# A minibinder against a heptose bisphosphate phosphatase

The target is D-glycero-alpha-D-manno-heptose-1,7-bisphosphate 7-phosphatase from Actinomycetes: MVAERAGHQWCLFLDRDGVINRQVVGDYVRNWRQFEWLPGAARALKKLRAWAPYIVVVTNQQGVGAGLMSAVDVMVIHRHLQMQLASDGVLIDGFQVCPHHRSQRCGCRKPRPGLVLDWLRRHPDSEPLLSIVVGDSLSDLELAHNVAAAAGACASVQIGGASSGGVADASFDSLWEFAVAVGHARGERG

The starting binder has 92 residues: NESLEGVSEEDVAEILKILEEKLTPKQKKGFDKLLKSLSPKEKRIFFQMLNYAKKKNPEDVADVAIVFIEMHEDGNSTYKLYLEVFDEVQNQ

Backbone model:
Amino acid sequence: MVAERAGHQWCLFLDRDGVINRQVVGDYVRNWRQFEWLPGAARALKKLRAWAPYIVVVTNQQGVGAGLMSAVDVMVIHRHLQMQLASDGVLIDGFQVCPHHRSQRCGCRKPRPGLVLDWLRRHPDSEPLLSIVVGDSLSDLELAHNVAAAAGACASVQIGGASSGGVADASFDSLWEFAVAVGHARGERG
Amino acid sequence: NESLEGVSEEDVAEILKILEEKLTPKQKKGFDKLLKSLSPKEKRIFFQMLNYAKKKNPEDVADVAIVFIEMHEDGNSTYKLYLEVFDEVQNQ
């Protein structure tokens, strides 16, 4: 995972809810006040920034399509997120958002690969075969599979509890533990 | 049926004043290019979205505009998706 990517341009695609921020059970993060960092997530992004040439958030925000929040609310949340990270010298390279309700017909709602493929199409310097998808749910493992089917390969990393129905290429309890493992693999060189 | 709250000339003026103060010269050029790319209906929805931000927190107005400007410059059509969904939800 680490060695084969050294010297290459590639993208780390991250889920937001359950990876970066705490999920709101039975509801949505509707504004910045409701956004709660998972322990170590911001620190993990700082550490992963040194390894991943691109970090892109890929997220379903069906609360927008359900009429429970607006697209403006999502944009504001992501701008505040970016400003907090920027104060620590971290920049997320993109936010790929599906605003549709699950009942709508769209190509972008995960596990469909549309959000990832759209980003890759617009960034041809990013090697699709080296892409990594990180998520906390079976939907994210299926996303990685669907990206691999369309683009040739995609590695998967599971955050949090193990999925009994899917097998990720790697699993960690948190984004921080993933970042630490990456750092250990790279730290042998420095 | 009324659509969601209209954007008065006064609201537009306040939005444009915020953007004049907050956007860089490069971002102002990007804003003009974005506006030229929008249909009259899309412009109305876009200003409804900016006004939505202004009513909640005026400091967020420039950030919403910047997101649209950057998406437009990157060829990322997600901003048009946001316009459609905002209009659909707010006019239902």

The site centres on a target helix that presents nonpolar Val72, Met75 and Val76 alongside charged Asp73 and Arg79. The binder's third, fourth and fifth helices cover this surface and reach target Pro99 and His100.

All structures and effects described here are computed predictions, unverified by measurement. Each variant makes one or more swaps in the parent sequence, the best binder so far, and replaces it only if predicted to be better.

## Around target Met75 and Arg79

Val64Ile enlarges a binder residue that rests against target Met75. Its predicted association with the target is strongly disfavored relative to the parent sequence. Ile64 reaches target Val72 as well, while binder Phe86 loses that contact, suggesting that the extra carbon disturbs neighboring packing.

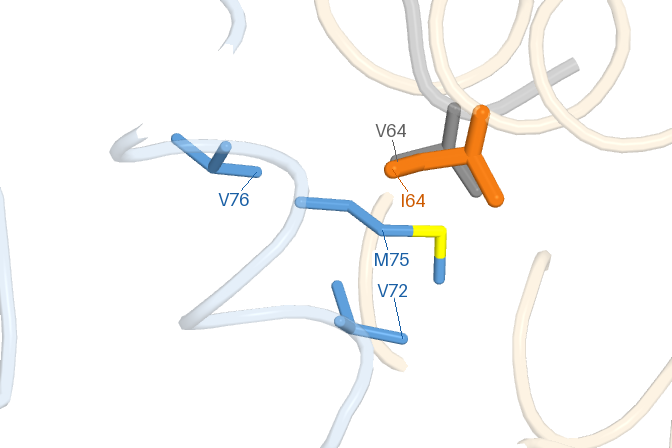
Val64Ile, with the old side chain in gray, the new one in orange, and target Val72, Met75 and Val76 in blue. Throughout, dashed lines are the polar contacts of just the one model drawn; the text follows the consensus of the predictions, so the two can differ.

Asp63Glu lengthens the binder side chain that forms a salt bridge with target Arg79. The model judges the swap inconsequential. Glu63 keeps the bridge, so either length of acid appears to serve.

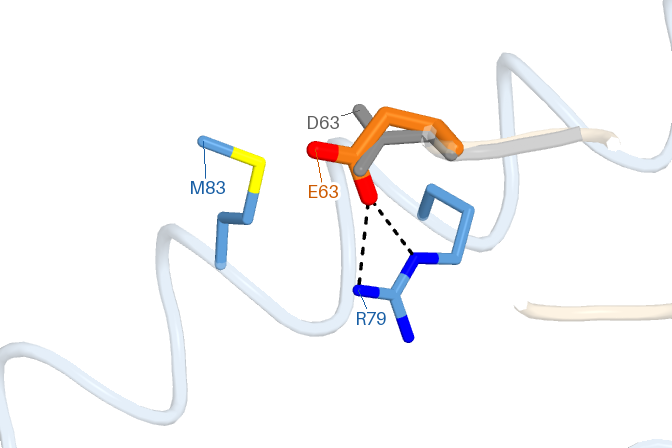
Asp63Glu beside target Arg79 and Met83.

Asp63Gln, Val67Trp and Gln90His together alter that bridge, a contact with target Met75 and a glancing approach to target Ser70. This binder is predicted to be much looser. Gln63 hydrogen-bonds to target Arg79, while Trp67 and His90 keep the old partners. Lost charge pairing or tryptophan's bulk could be responsible.

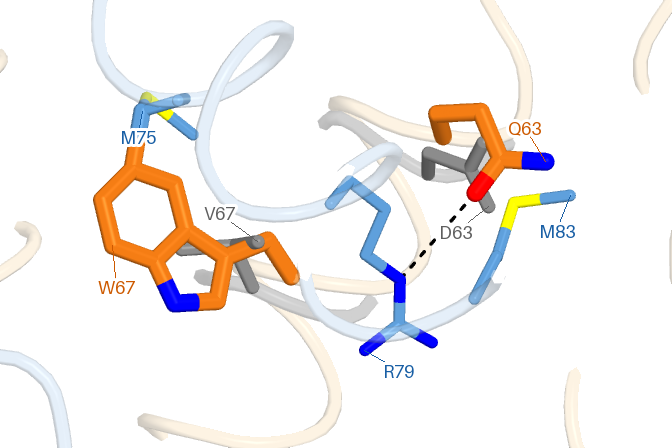
Val67Trp and Asp63Gln with target Met75, Arg79 and Met83.

Asp63Glu returns with Phe68Tyr and Tyr82Met, which change two binder rings lying against target Met75, the latter also against Ala71. If these swaps are made, binding is expected to be far poorer. The model finds no reliable placement for the binder. Since Asp63Glu alone is tolerated, suspicion falls on one or both ring changes.

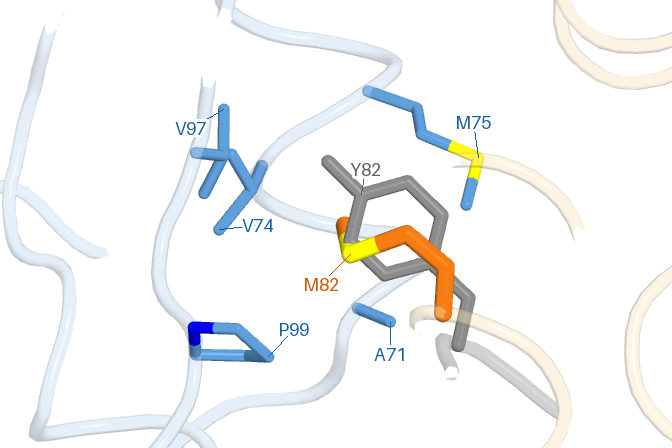
Tyr82Met among target Ala71, Val74, Met75, Val97 and Pro99.

Phe68His alone puts a smaller, more polar ring at one of those contacts with target Met75. Predicted recognition is far poorer. His68 still meets the methionine, but probably offers it a less suitable surface than a nonpolar phenyl ring does.

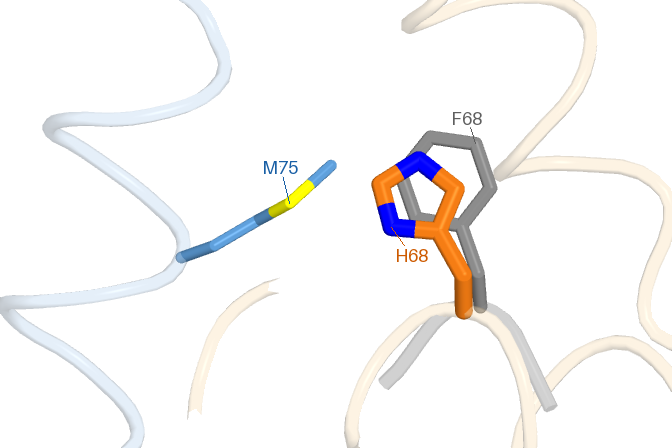
Phe68His against target Met75.

## The rim and the central helix

Val89Glu replaces a binder residue that only grazes target Val64, Gly65 and Gly67. The computed change in binding is an increase, and the swap enters the parent sequence. Glu89 hydrogen-bonds to target Ser70 and the backbone of Ala71, while binder Asp74 gains a salt bridge to target Arg122. A long polar side chain may suit this rim better than valine.

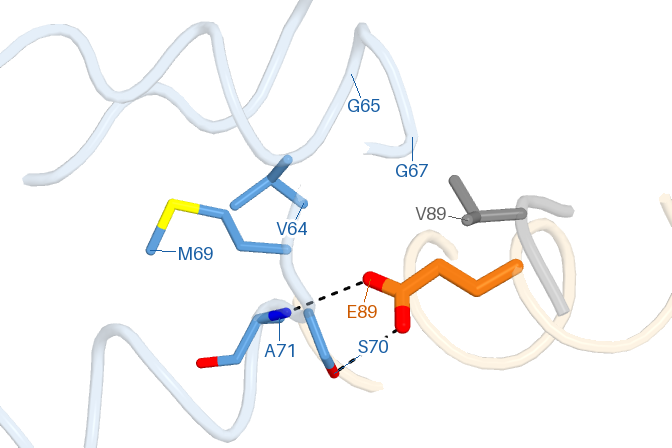
Val89Glu near target Val64, Gly65, Gly67, Ser70 and Ala71.

Phe68His is now made alongside Glu89, again changing a ring that touches target Met75. Modelled association is disfavored relative to the new parent sequence. The contact survives, which again points to its chemistry as the likely problem.

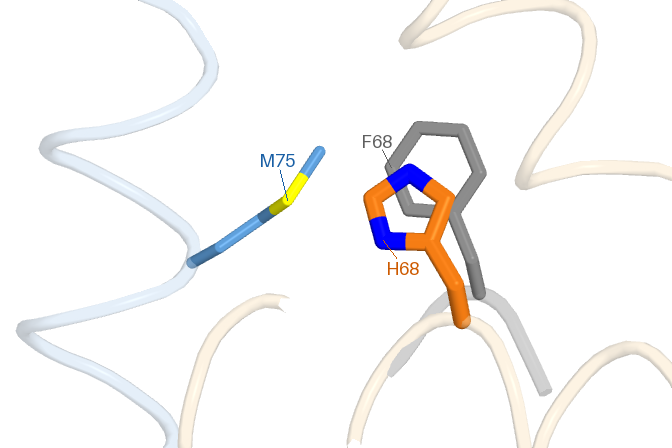
Phe68His with target Met75.

Ser77Pro changes a residue in the binder's fifth helix that has no stable target partner. The predicted effect is negligible. Pro77 brushes target Arg122, while binder Asp74 loses its bridge to that arginine and binder Leu81 leaves target His100. Neither interaction seems essential.

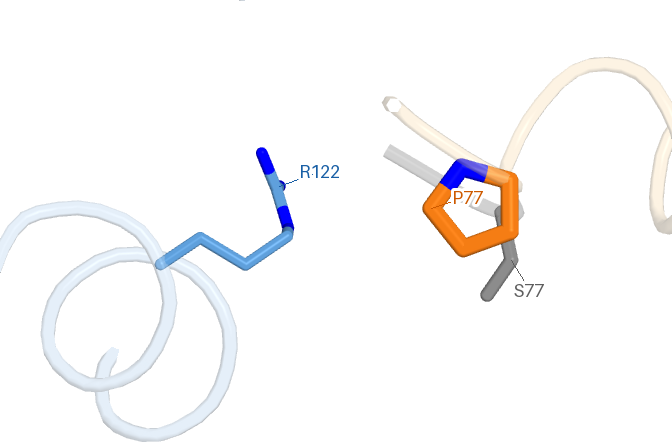
Ser77Pro near target Arg122.

Ala53Glu replaces a small binder residue lying just within reach of target Val72. The complex is predicted to be much looser, and no dependable bound arrangement emerges. A larger, charged group probably fits badly beside this nonpolar patch.

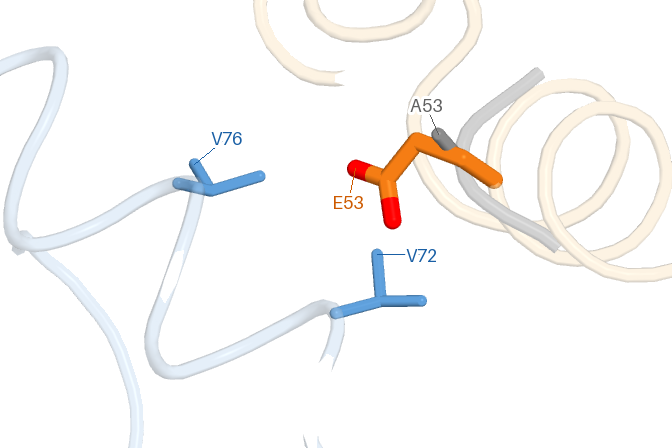
Ala53Glu facing target Val72 and Val76.

Tyr52His, Asn57Asp and Asp60Leu come together. Binder Tyr52 lies against target Ser70 and Val72 and hydrogen-bonds to Asp73; binder Asn57 has no regular partner; binder Asp60 touches target Val76 and hydrogen-bonds to His80. With these swaps, binding is expected to be far poorer. His52 keeps only target Val72, Leu60 keeps only target Val76, and binder Glu89 loses its bond to target Ser70. Lost polar contacts may contribute, but no single swap can be blamed.

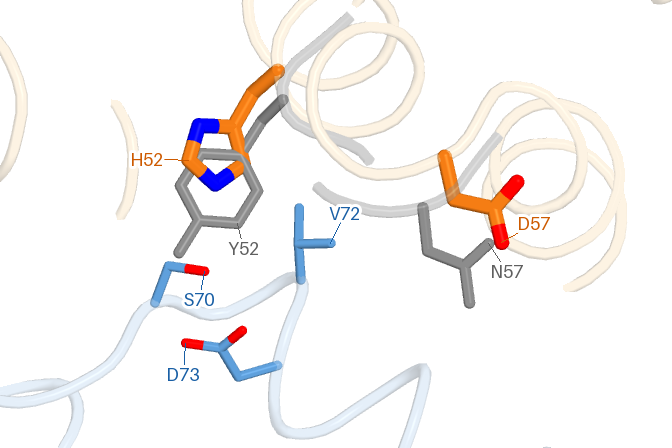
Tyr52His and Asn57Asp with target Ser70, Val72 and Asp73.

Tyr82Glu exchanges a binder ring on target Met75 for an acid. Recognition is far poorer in the model. Glu82 still touches the methionine, but binder Leu81 leaves target Pro99, and binder Asp74 and Asn76 lose their interactions with target Arg122. Placing a charge against a nonpolar surface likely costs hydration and unsettles nearby packing.

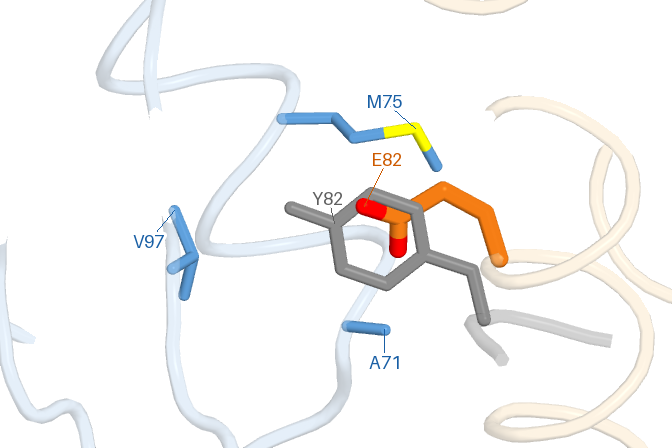
Tyr82Glu beside target Ala71, Met75 and Val97.

## The polar edges

Asp60Ala, Asp74Gln and Glu88Gln remove three binder acids, which respectively contact target Val76 and His80, pair with target Arg122, and skim target Gln104. Computed binding shows a large decrease. All three replacements make only marginal contact, and binder Tyr52 loses target Asp73. The cost may lie in these lost interactions, though each swap's share is unknown.

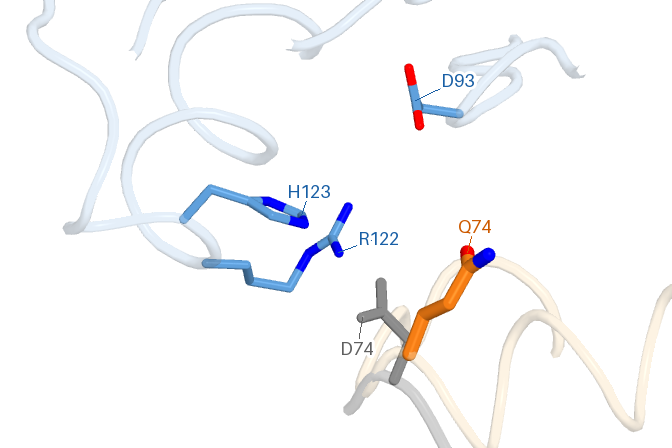
Asp74Gln near target Asp93, Arg122 and His123.

Glu89Lys reverses the charge of the binder residue bonded to target Ser70 and Ala71. Predicted association is on par with the parent sequence, which keeps Glu89. Lys89 gives up both hydrogen bonds and merely grazes target Gly67, while binder Phe86 picks up target Ser70. The earlier gain may therefore owe more to replacing valine with a flexible polar residue than to those particular bonds.

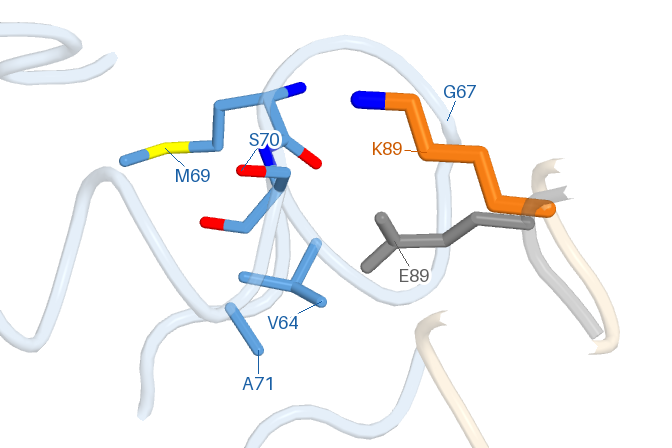
Glu89Lys with target Val64, Gly67, Met69, Ser70 and Ala71.

Gly75Asp adds an acid at a binder loop position that lightly touches target Arg122. The model finds the swap inconsequential. Asp75 forms no salt bridge, and presumably stays largely in water.

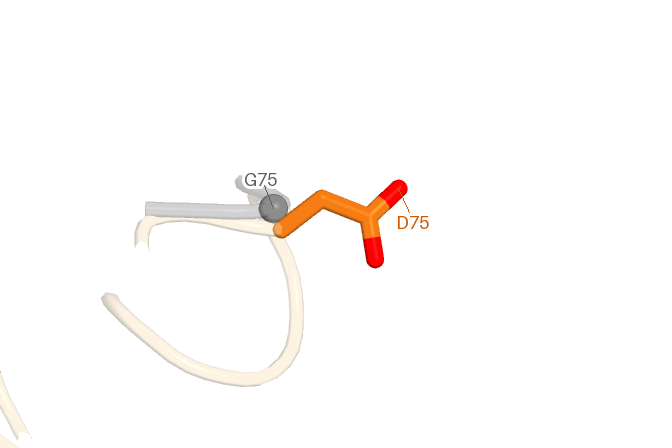
Gly75Asp, with no target residue near enough to be drawn.

## Along target Val72, Val76 and Arg79

Val64Leu, Thr78Lys and Phe86Ile are combined. In the parent sequence, Val64 lightly touches target Val72, Met75 and Val76, Thr78 skims target Asp118, and Phe86 rests on target Val72. This binder is predicted to be much looser. Leu64 presses on target Met75 and Val76, Lys78 hydrogen-bonds to target Gln96 and the Phe95 backbone, and Ile86 keeps target Val72. However, binder Val67 loses target Met75, and contacts with target Arg122 lapse. Crowding at position 64 would agree with Val64Ile, but is not isolated here.

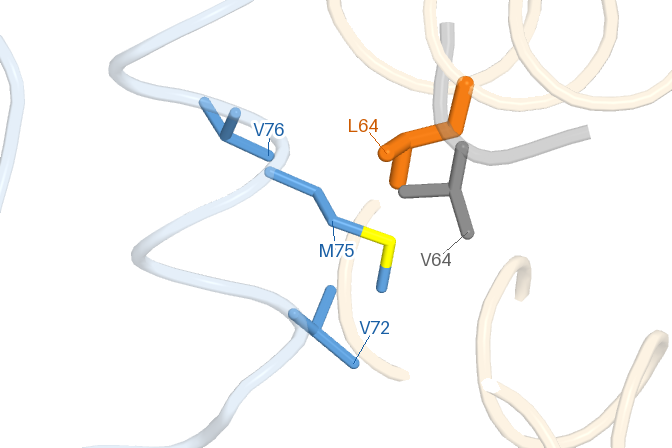
Val64Leu among target Val72, Met75 and Val76.

Asp60Phe, Phe68Met and Tyr79Gly change the binder's partner for target Val76 and His80, a ring on target Met75, and a residue without lasting target contact. If all are made, binding is expected to be better, and all three join the parent sequence. Phe60 lies on target Val76 and Met68 on target Met75. Binder Asp63 now hydrogen-bonds to target His80, and binder Val64 and Ile66 settle against target Met75 and Arg79 respectively, although binder Tyr52 loses target Asp73 and binder Val67 loses target Arg79. Improved nonpolar packing is plausible, but the credit belongs to the set.

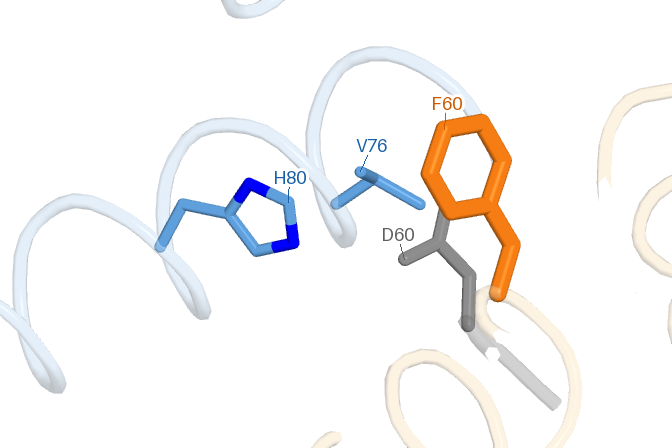
Asp60Phe beside target Val76 and His80.

Glu70Trp puts a large ring at a binder position with no persistent target contact. Predicted recognition is about unchanged, and the swap is not kept. Trp70 meets target Arg79, Gln82 and Phe95, but binder Phe86 loses target Val72 and binder Glu89 loses its bond to target Ala71. Gains and losses may cancel.

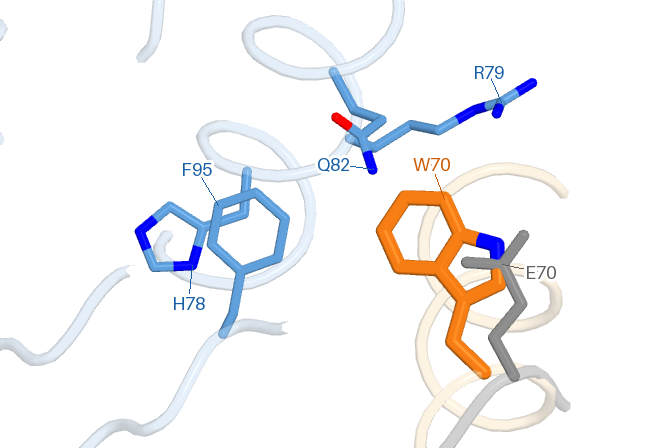
Glu70Trp with target His78, Arg79, Gln82 and Phe95.

## The whole interface

The best design carries Asp60Phe, Phe68Met, Tyr79Gly and Val89Glu. It is predicted to bind far better than the starting binder, with a confidently modelled interface.

Its sequence is: NESLEGVSEEDVAEILKILEEKLTPKQKKGFDKLLKSLSPKEKRIFFQMLNYAKKKNPEFVADVAIVMIEMHEDGNSTGKLYLEVFDEEQNQ

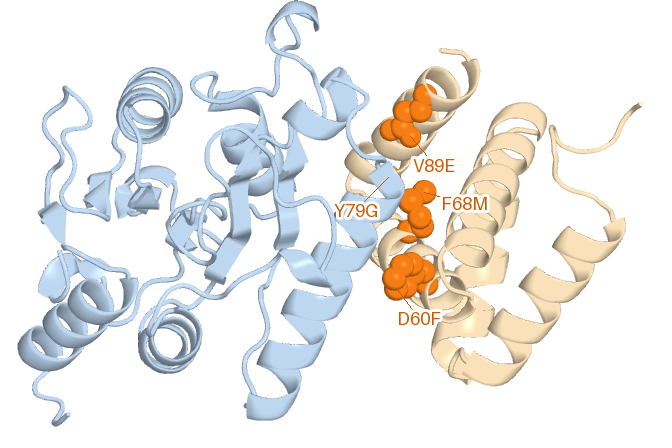
The final complex, with the target in pale blue, the binder in pale orange and the changed side chains as orange spheres.

The predictions favor a largely nonpolar cover over target Val72, Met75 and Val76, supplied by binder Met49, Tyr52, Phe60, Val64, Val67, Met68, Tyr82 and Phe86, with binder Leu81 and Val85 on target Pro99. In the binder, they favor a small residue at 53, valine at 64, a nonpolar side chain at 68 and the tyrosine ring at 82. Phe60, Met68 and Gly79 are supported only as a group.

Around this core, the favored binder has an acid at 63 for target Arg79, keeps Lys56 opposite target Asp73, and carries a long polar residue of either charge at 89. The predictions argue against glutamate at binder positions 53 and 82, histidine at 68 and extra bulk at 64. The swaps tried at binder positions 70, 75 and 77 bring no predicted benefit, even where they add contacts.